Mutating a nanobody against the Kj12C and Kj12B docking domains

The target joins the N-terminal docking domain of Kj12C and the C-terminal docking domain of Kj12B, nonribosomal peptide synthetases from Xenorhabdus stockiae, through a glycine-serine linker.

Target sequence: GIDAAQIVDEALEQGITLFVVNNRLQYETSRDSIPTELLNKWKQHKQELIDFLNQLDSEEQTKGSGSGSGSGSGSLLKEKRKHFQAEQNSSQEYLRGEI

Starting nanobody: QVQLVESGGGLVQAGDSLRLSCAASGRTSYLYAIAWFRQAPGKEREFVAAIRWIIGSTYYADSVRGRFTISKDNAKNTVNLRMNSLKSEDTAIYYCAATGLGNREPSPDPEQYYYWGQGTQVTVSS

Numbering runs sequentially along each chain, without an antibody scheme. The site spans the target's helical patch around Leu12, the strands carrying Phe19 and Glu28, and a C-terminal stretch including Phe84 and Tyr94. All structures and changes in binding described here are computed, and none has been checked by measurement.

Each step mutates the current lead, initially the starting nanobody. Mutated residues always belong to the binder.

Step 1. Problem: Tyr115 in CDR3 only grazes target Asp57. What does Tyr115Glu do? Solution: The variant ranks about level and is not kept. Glu115 sits near the like-charged target Glu60, while binder Glu105 gains a salt bridge to target Arg96. Small gains and losses may cancel.

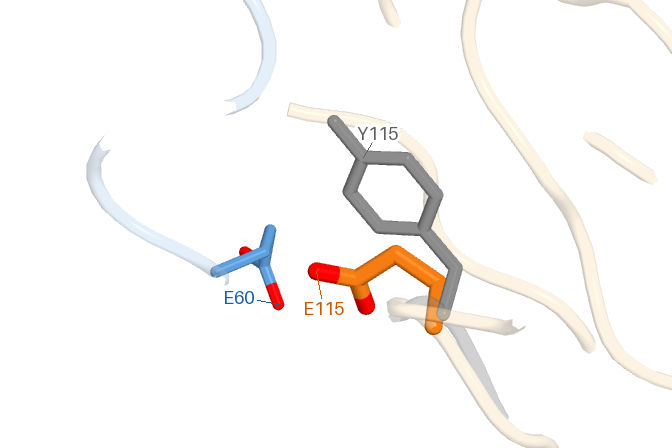
Tyr115Glu near target Glu60, with the old binder laid onto the new pose; close-ups show old side chains gray, new ones orange and target residues blue. These views use one predicted model apiece and draw its polar contacts as dashes; the description keeps to bonds found in a majority of the models.

Step 2. Problem: In CDR3, the Gly102 backbone hydrogen-bonds to target Asp57, and Pro108 rests against target Arg81 and Phe84. How does Gly102Gln/Pro108Leu fare? Solution: Computed binding goes down, and no reliable pose emerges. Glycine permits unusual backbone angles and proline restricts them, so either replacement could distort the loop.

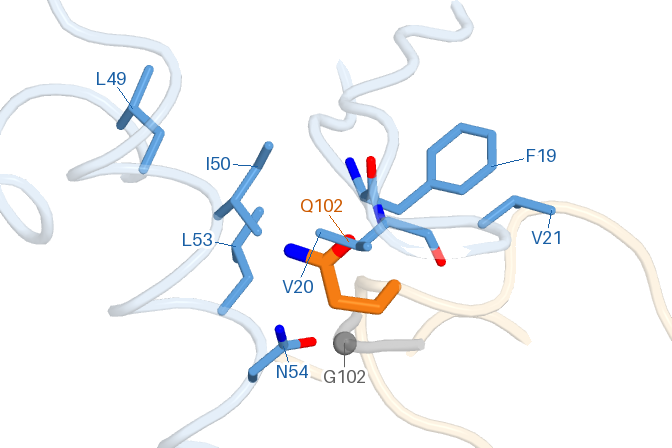
Gly102Gln laid onto the earlier pose, near target Phe19, Val20, Val21 and Leu53.

Step 3. Problem: Tyr114 in CDR3 lies against target Asp57. What follows from the larger ring of Tyr114Trp? Solution: The predicted effect is neutral, so the current lead stays. Tryptophan keeps the same contact, and its extra surface apparently finds little use on this acidic patch.

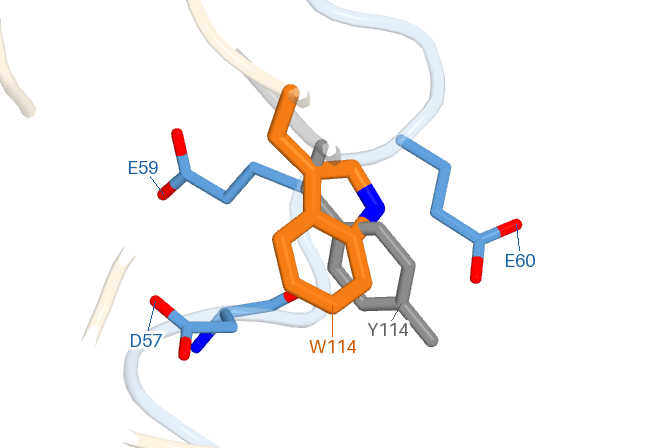
Tyr114Trp beside target Asp57, Glu59 and Glu60.

Step 4. Problem: Tyr114Ser removes the ring that meets target Asp57. How does the model respond? Solution: Computed binding is about unchanged, and the mutation is set aside. Ser114 makes no lasting contact and the pose shifts. With both larger and smaller residues tolerated, this position probably contributes little.

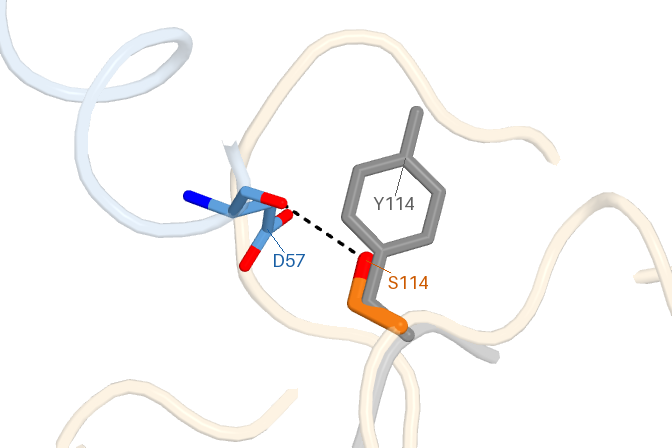
Tyr114Ser with target Asp57.

Step 5. Problem: Gly100 and Ser107 in CDR3 brush target Asp57 and Arg81, respectively. What comes of Gly100Lys/Ser107Asp, which offers each an opposite charge? Solution: The pair is predicted to diminish binding, and its placement is uncertain. Lysine may not fit where glycine sat, although the aspartate could also be responsible.

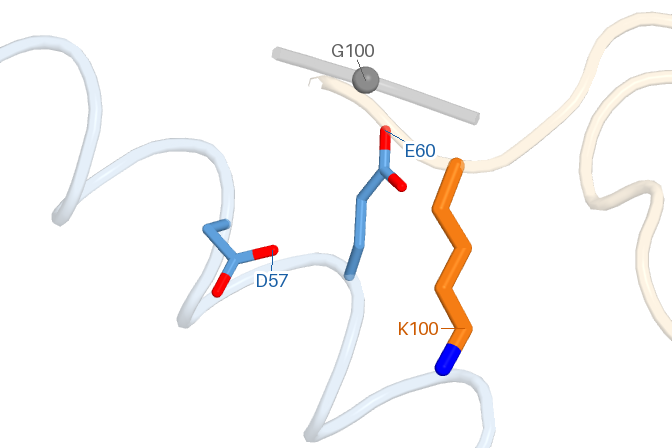
Gly100Lys near target Asp57 and Glu60.

Step 6. Problem: Ser57 in CDR2 hydrogen-bonds to target Gln92, and Glu111 in CDR3 skims Ser71 in the target's linker. Where does Ser57Gln/Glu111Leu rank? Solution: It ranks alongside the current lead, which stays. Gln57 contacts target Ser90, Leu111 has no steady partner, and the backbone of binder Ile55 now bonds to target Gln92, perhaps replacing the lost bond.

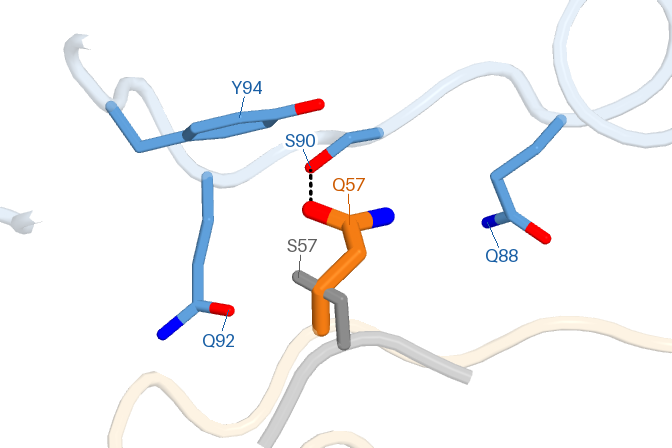
Ser57Gln among target Gln88, Ser90, Gln92 and Tyr94.

Step 7. Problem: Tyr30 in CDR1 nestles against target Val8, Asp9, Leu12, Phe52 and Leu56 and hydrogen-bonds to that aspartate, while Gly100 grazes target Asp57. What does Tyr30Phe/Gly100Met do? Solution: The modelled interaction gets weaker, with no dependable pose. Phenylalanine lacks the hydrogen-bonding hydroxyl, and methionine may crowd position 100, as lysine may have. The two effects cannot be separated.

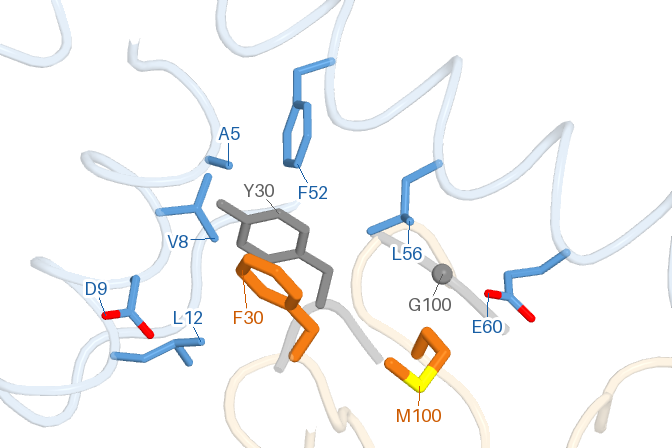
Tyr30Phe/Gly100Met with target Val8, Asp9, Leu12, Phe52, Leu56 and Glu60.

Step 8. Problem: Arg52 in CDR2 forms a salt bridge with target Glu28 and a hydrogen bond with target Tyr94, while Ser57 bonds to target Gln92. How does Arg52Asp/Ser57Val compare? Solution: It ranks lower and cannot be placed with confidence. Aspartate would face the target's glutamate with a like charge, a plausible cause, though valine's share is unknown.

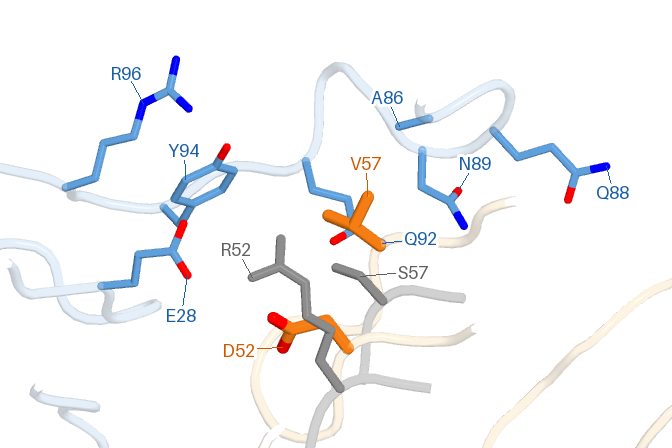
Arg52Asp/Ser57Val near target Glu28, Gln92, Tyr94 and Arg96.

Step 9. Problem: Leu101 in CDR3 lies against target Phe19 and Leu53 and pairs its backbone with target Val20. What happens with Arg52Leu/Leu101Thr, which also replaces the partner of target Glu28? Solution: The predicted effect is negative, and the pose is unresolved. Leucine cannot form the salt bridge, and threonine offers less nonpolar surface, so either loss could matter.

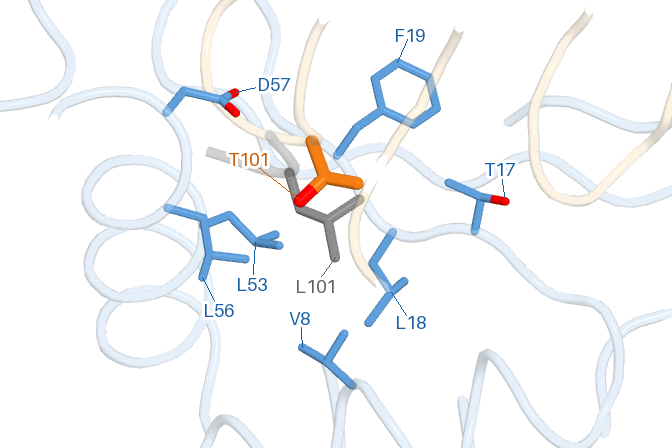
Leu101Thr near target Leu18, Phe19, Leu53 and Leu56.

Step 10. Problem: Thr58 in CDR2 makes only glancing contact with target Gln92. What is the effect of Thr58Pro? Solution: Computed binding goes up, and this variant becomes the current lead. Pro58 has no steady target contact, but binder Pro106 now meets target Phe84. Proline may stiffen the end of CDR2, although the contacts do not clearly explain the gain.

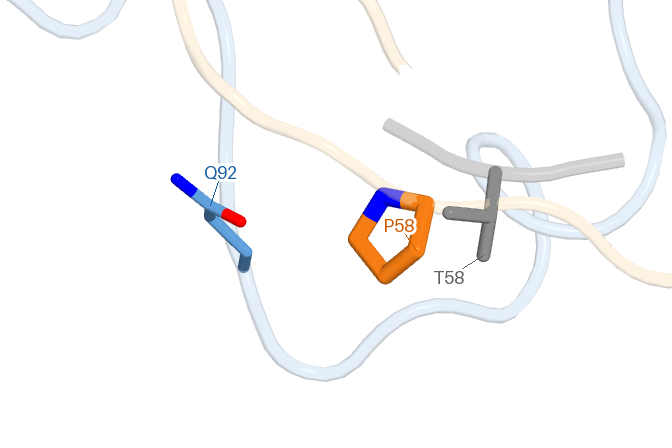
Thr58Pro with target Gln92.

Step 11. Problem: Tyr30 covers the target's patch around Leu12, and Tyr59 in CDR2 leans on target Phe84. What does Tyr30Asp/Tyr59Gly bring? Solution: The variant ranks far lower and has no trustworthy pose. Both rings are gone, and aspartate would put a negative charge among nonpolar residues beside target Asp9, probably a costly combination.

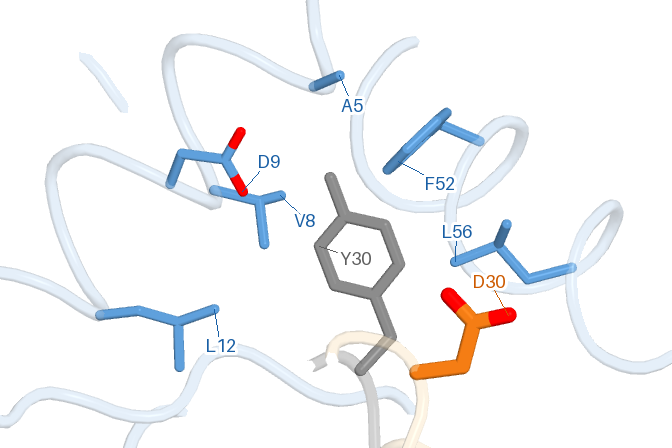
Tyr30Asp laid onto the earlier pose, near target Val8, Asp9, Leu12, Phe52 and Leu56.

Step 12. Problem: Tyr32 in CDR1 contacts target Phe19 and Glu28 and hydrogen-bonds to the latter. How does Tyr32Ser fare? Solution: The modelled interaction gets much weaker, leaving the pose uncertain. This single mutation isolates Tyr32 as important. Serine keeps a hydroxyl but is probably too short to reach the glutamate or cover the aromatic ring.

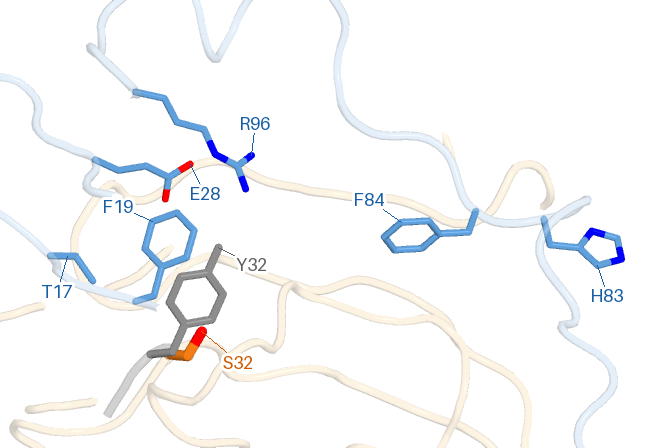
Tyr32Ser near target Thr17, Phe19 and Glu28.

Step 13. Problem: Ser57 now only brushes target Gln92 and Tyr94, while Arg104 in CDR3 pairs its backbone with target Val20. What follows from Ser57Ile/Arg104Val? Solution: The pair is predicted to boost binding and joins the current lead. Ile57 settles against target Gln92 and Tyr94. Val104 keeps the backbone bond and adds contact with target Phe19, as suits a nonpolar, strand-favoring residue. Either may drive the gain, which comes despite binder Gly102 losing its bond to target Asp57.

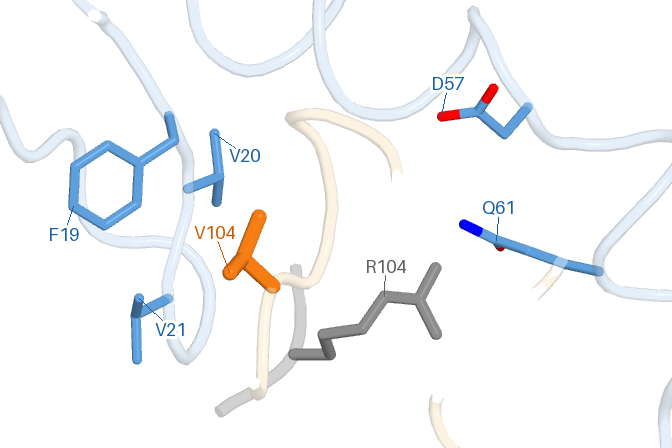
Arg104Val beside target Phe19, Val20 and Val21.

Step 14. Problem: Tyr30 still sits on the target's Leu12 patch, and Pro108 touches target Phe84. What do the two acids of Tyr30Asp/Pro108Glu do? Solution: Computed binding goes down sharply, and no convincing pose is found. Both mutations put charge against nonpolar surface. Tyr30Asp appears in two steep drops, which implicates it without isolating it.

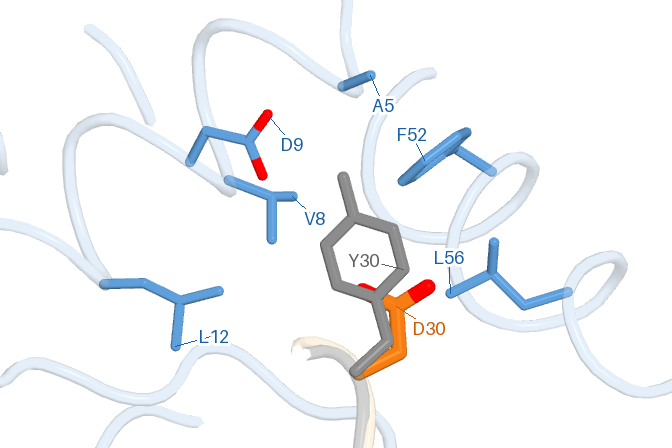
Tyr30Asp laid onto the earlier pose, among target Ala5, Val8, Asp9, Leu12 and Phe52.

Step 15. Problem: Ile57 contacts target Gln92 and Tyr94, and Tyr59 contacts target Phe84 and Gln88. Where does Ile57Arg/Tyr59Ala land? Solution: Predicted binding holds about steady, and the current lead is retained. Arg57 keeps both contacts, reaches target Gln88 and bonds to the backbone of target Gln92. Ala59 still touches target Phe84. Arginine may compensate for the missing ring, or the ring may matter little.

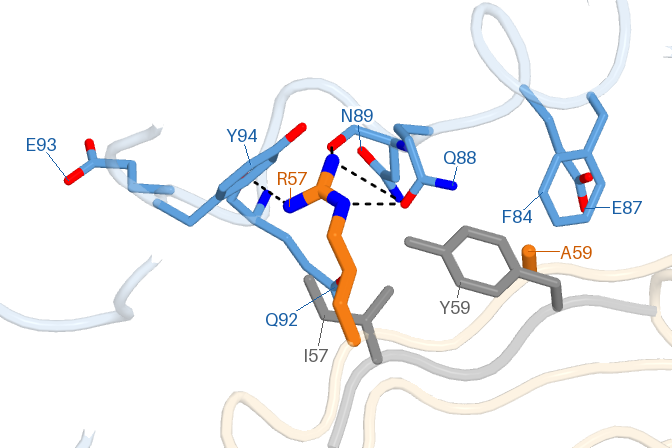
Ile57Arg/Tyr59Ala with target Phe84, Gln88, Gln92 and Tyr94.

Step 16. Problem: Ser29 in CDR1 grazes target Leu12, and Ile54 in CDR2 rests on target Leu12 and Gly15. How does Ser29Arg/Ile54His compare? Solution: The modelled interaction gets stronger, and both mutations are carried forward. Arg29 forms a salt bridge with target Asp9, while His54 stays against target Leu12. The new charge pair is a likely reason, though neither mutation is tested alone.

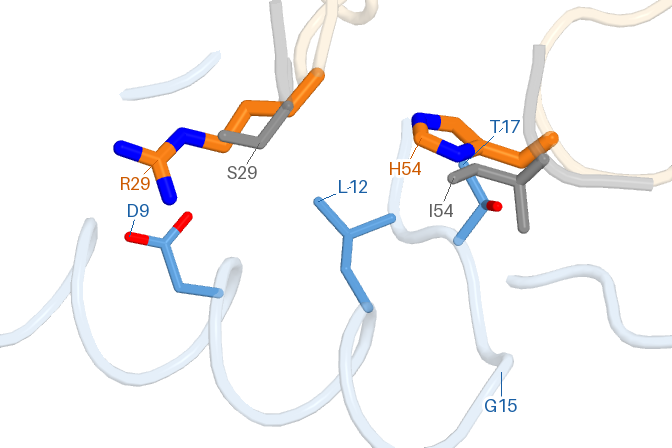
Ser29Arg/Ile54His near target Asp9, Leu12, Gly15 and Thr17.

Step 17. Problem: Ile34 in CDR1 has no steady target contact, while Ile55 in CDR2 touches target Glu28 and Tyr94 and bonds through its backbone to target Gln92. What does Ile34Glu/Ile55Leu change? Solution: The ranking hardly moves, so neither is adopted. Glu34 also finds no partner. Leu55 preserves the contacts and adds target Thr29, apparently filling much the same role.

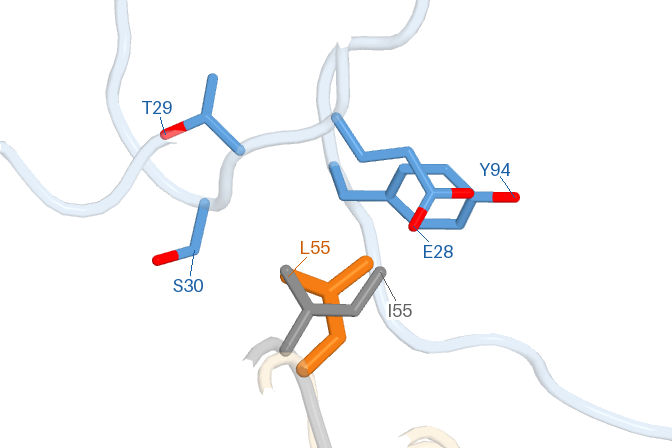
Ile55Leu beside target Glu28, Thr29, Ser30 and Tyr94.

Step 18. Problem: What does Ile55Leu do alone, replacing the isoleucine that meets target Glu28, Gln92 and Tyr94? Solution: Again the predicted effect is neutral, and the current lead stands. Leucine touches target Glu28, Thr29 and Tyr94, but the backbone bond to target Gln92 is absent. Either nonpolar isomer seems to suit this spot.

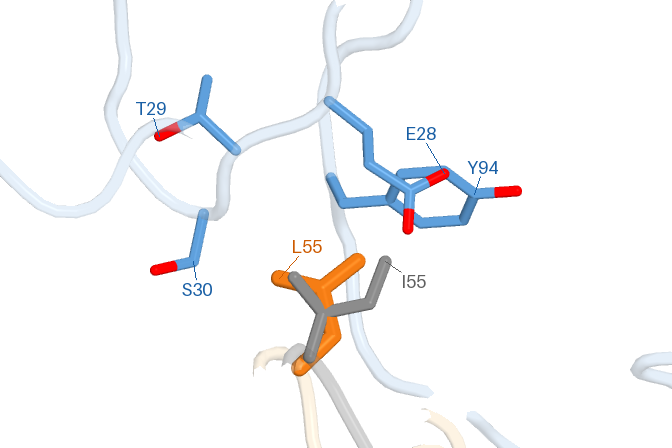
Ile55Leu on its own, with target Glu28, Thr29, Ser30 and Tyr94.

The best design is the one from step 16, carrying Ser29Arg/Ile54His/Ser57Ile/Thr58Pro/Arg104Val. It ranks far higher than the starting nanobody, and its modelled interface is confident.

Final nanobody: QVQLVESGGGLVQAGDSLRLSCAASGRTRYLYAIAWFRQAPGKEREFVAAIRWHIGIPYYADSVRGRFTISKDNAKNTVNLRMNSLKSEDTAIYYCAATGLGNVEPSPDPEQYYYWGQGTQVTVSS

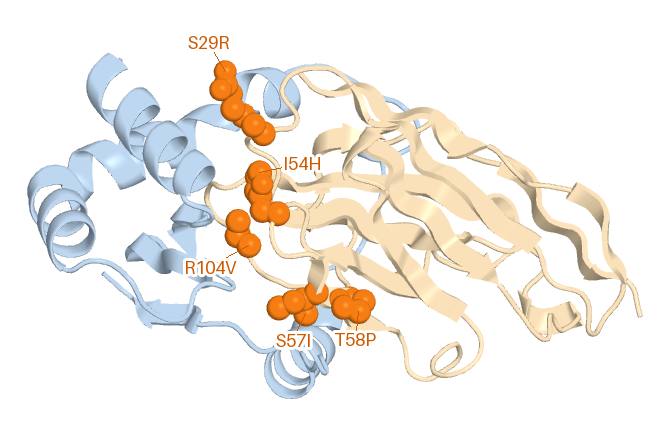
The whole final complex, with the target pale blue, the binder pale orange and side chains that differ from the start as orange spheres.

What does this target want from a binder? The predictions favor aromatic and nonpolar side chains on its nonpolar patches, with complementary charges alongside. The clearest case is binder Tyr32 against target Phe19 and Glu28. Paired mutations also support keeping binder Tyr30 on the target's Leu12 patch, Arg52 opposite target Glu28, Leu101 against target Phe19 and Leu53, and Pro108 on target Phe84. The binder's CDR3 backbone pairs with target Val20 through positions 101, 103 and 104.

Around this core, the predictions favor binder Pro58, and two pairs: Ile57 on target Tyr94 with Val104 on target Phe19, and Arg29 facing target Asp9 with His54 on target Leu12. Binder positions 55, 114 and 115 tolerate the substitutions tried. The predictions argue against shrinking binder Tyr32 and, less directly, against acids at binder positions 30 and 52 or bulky replacements for Gly100 and Gly102.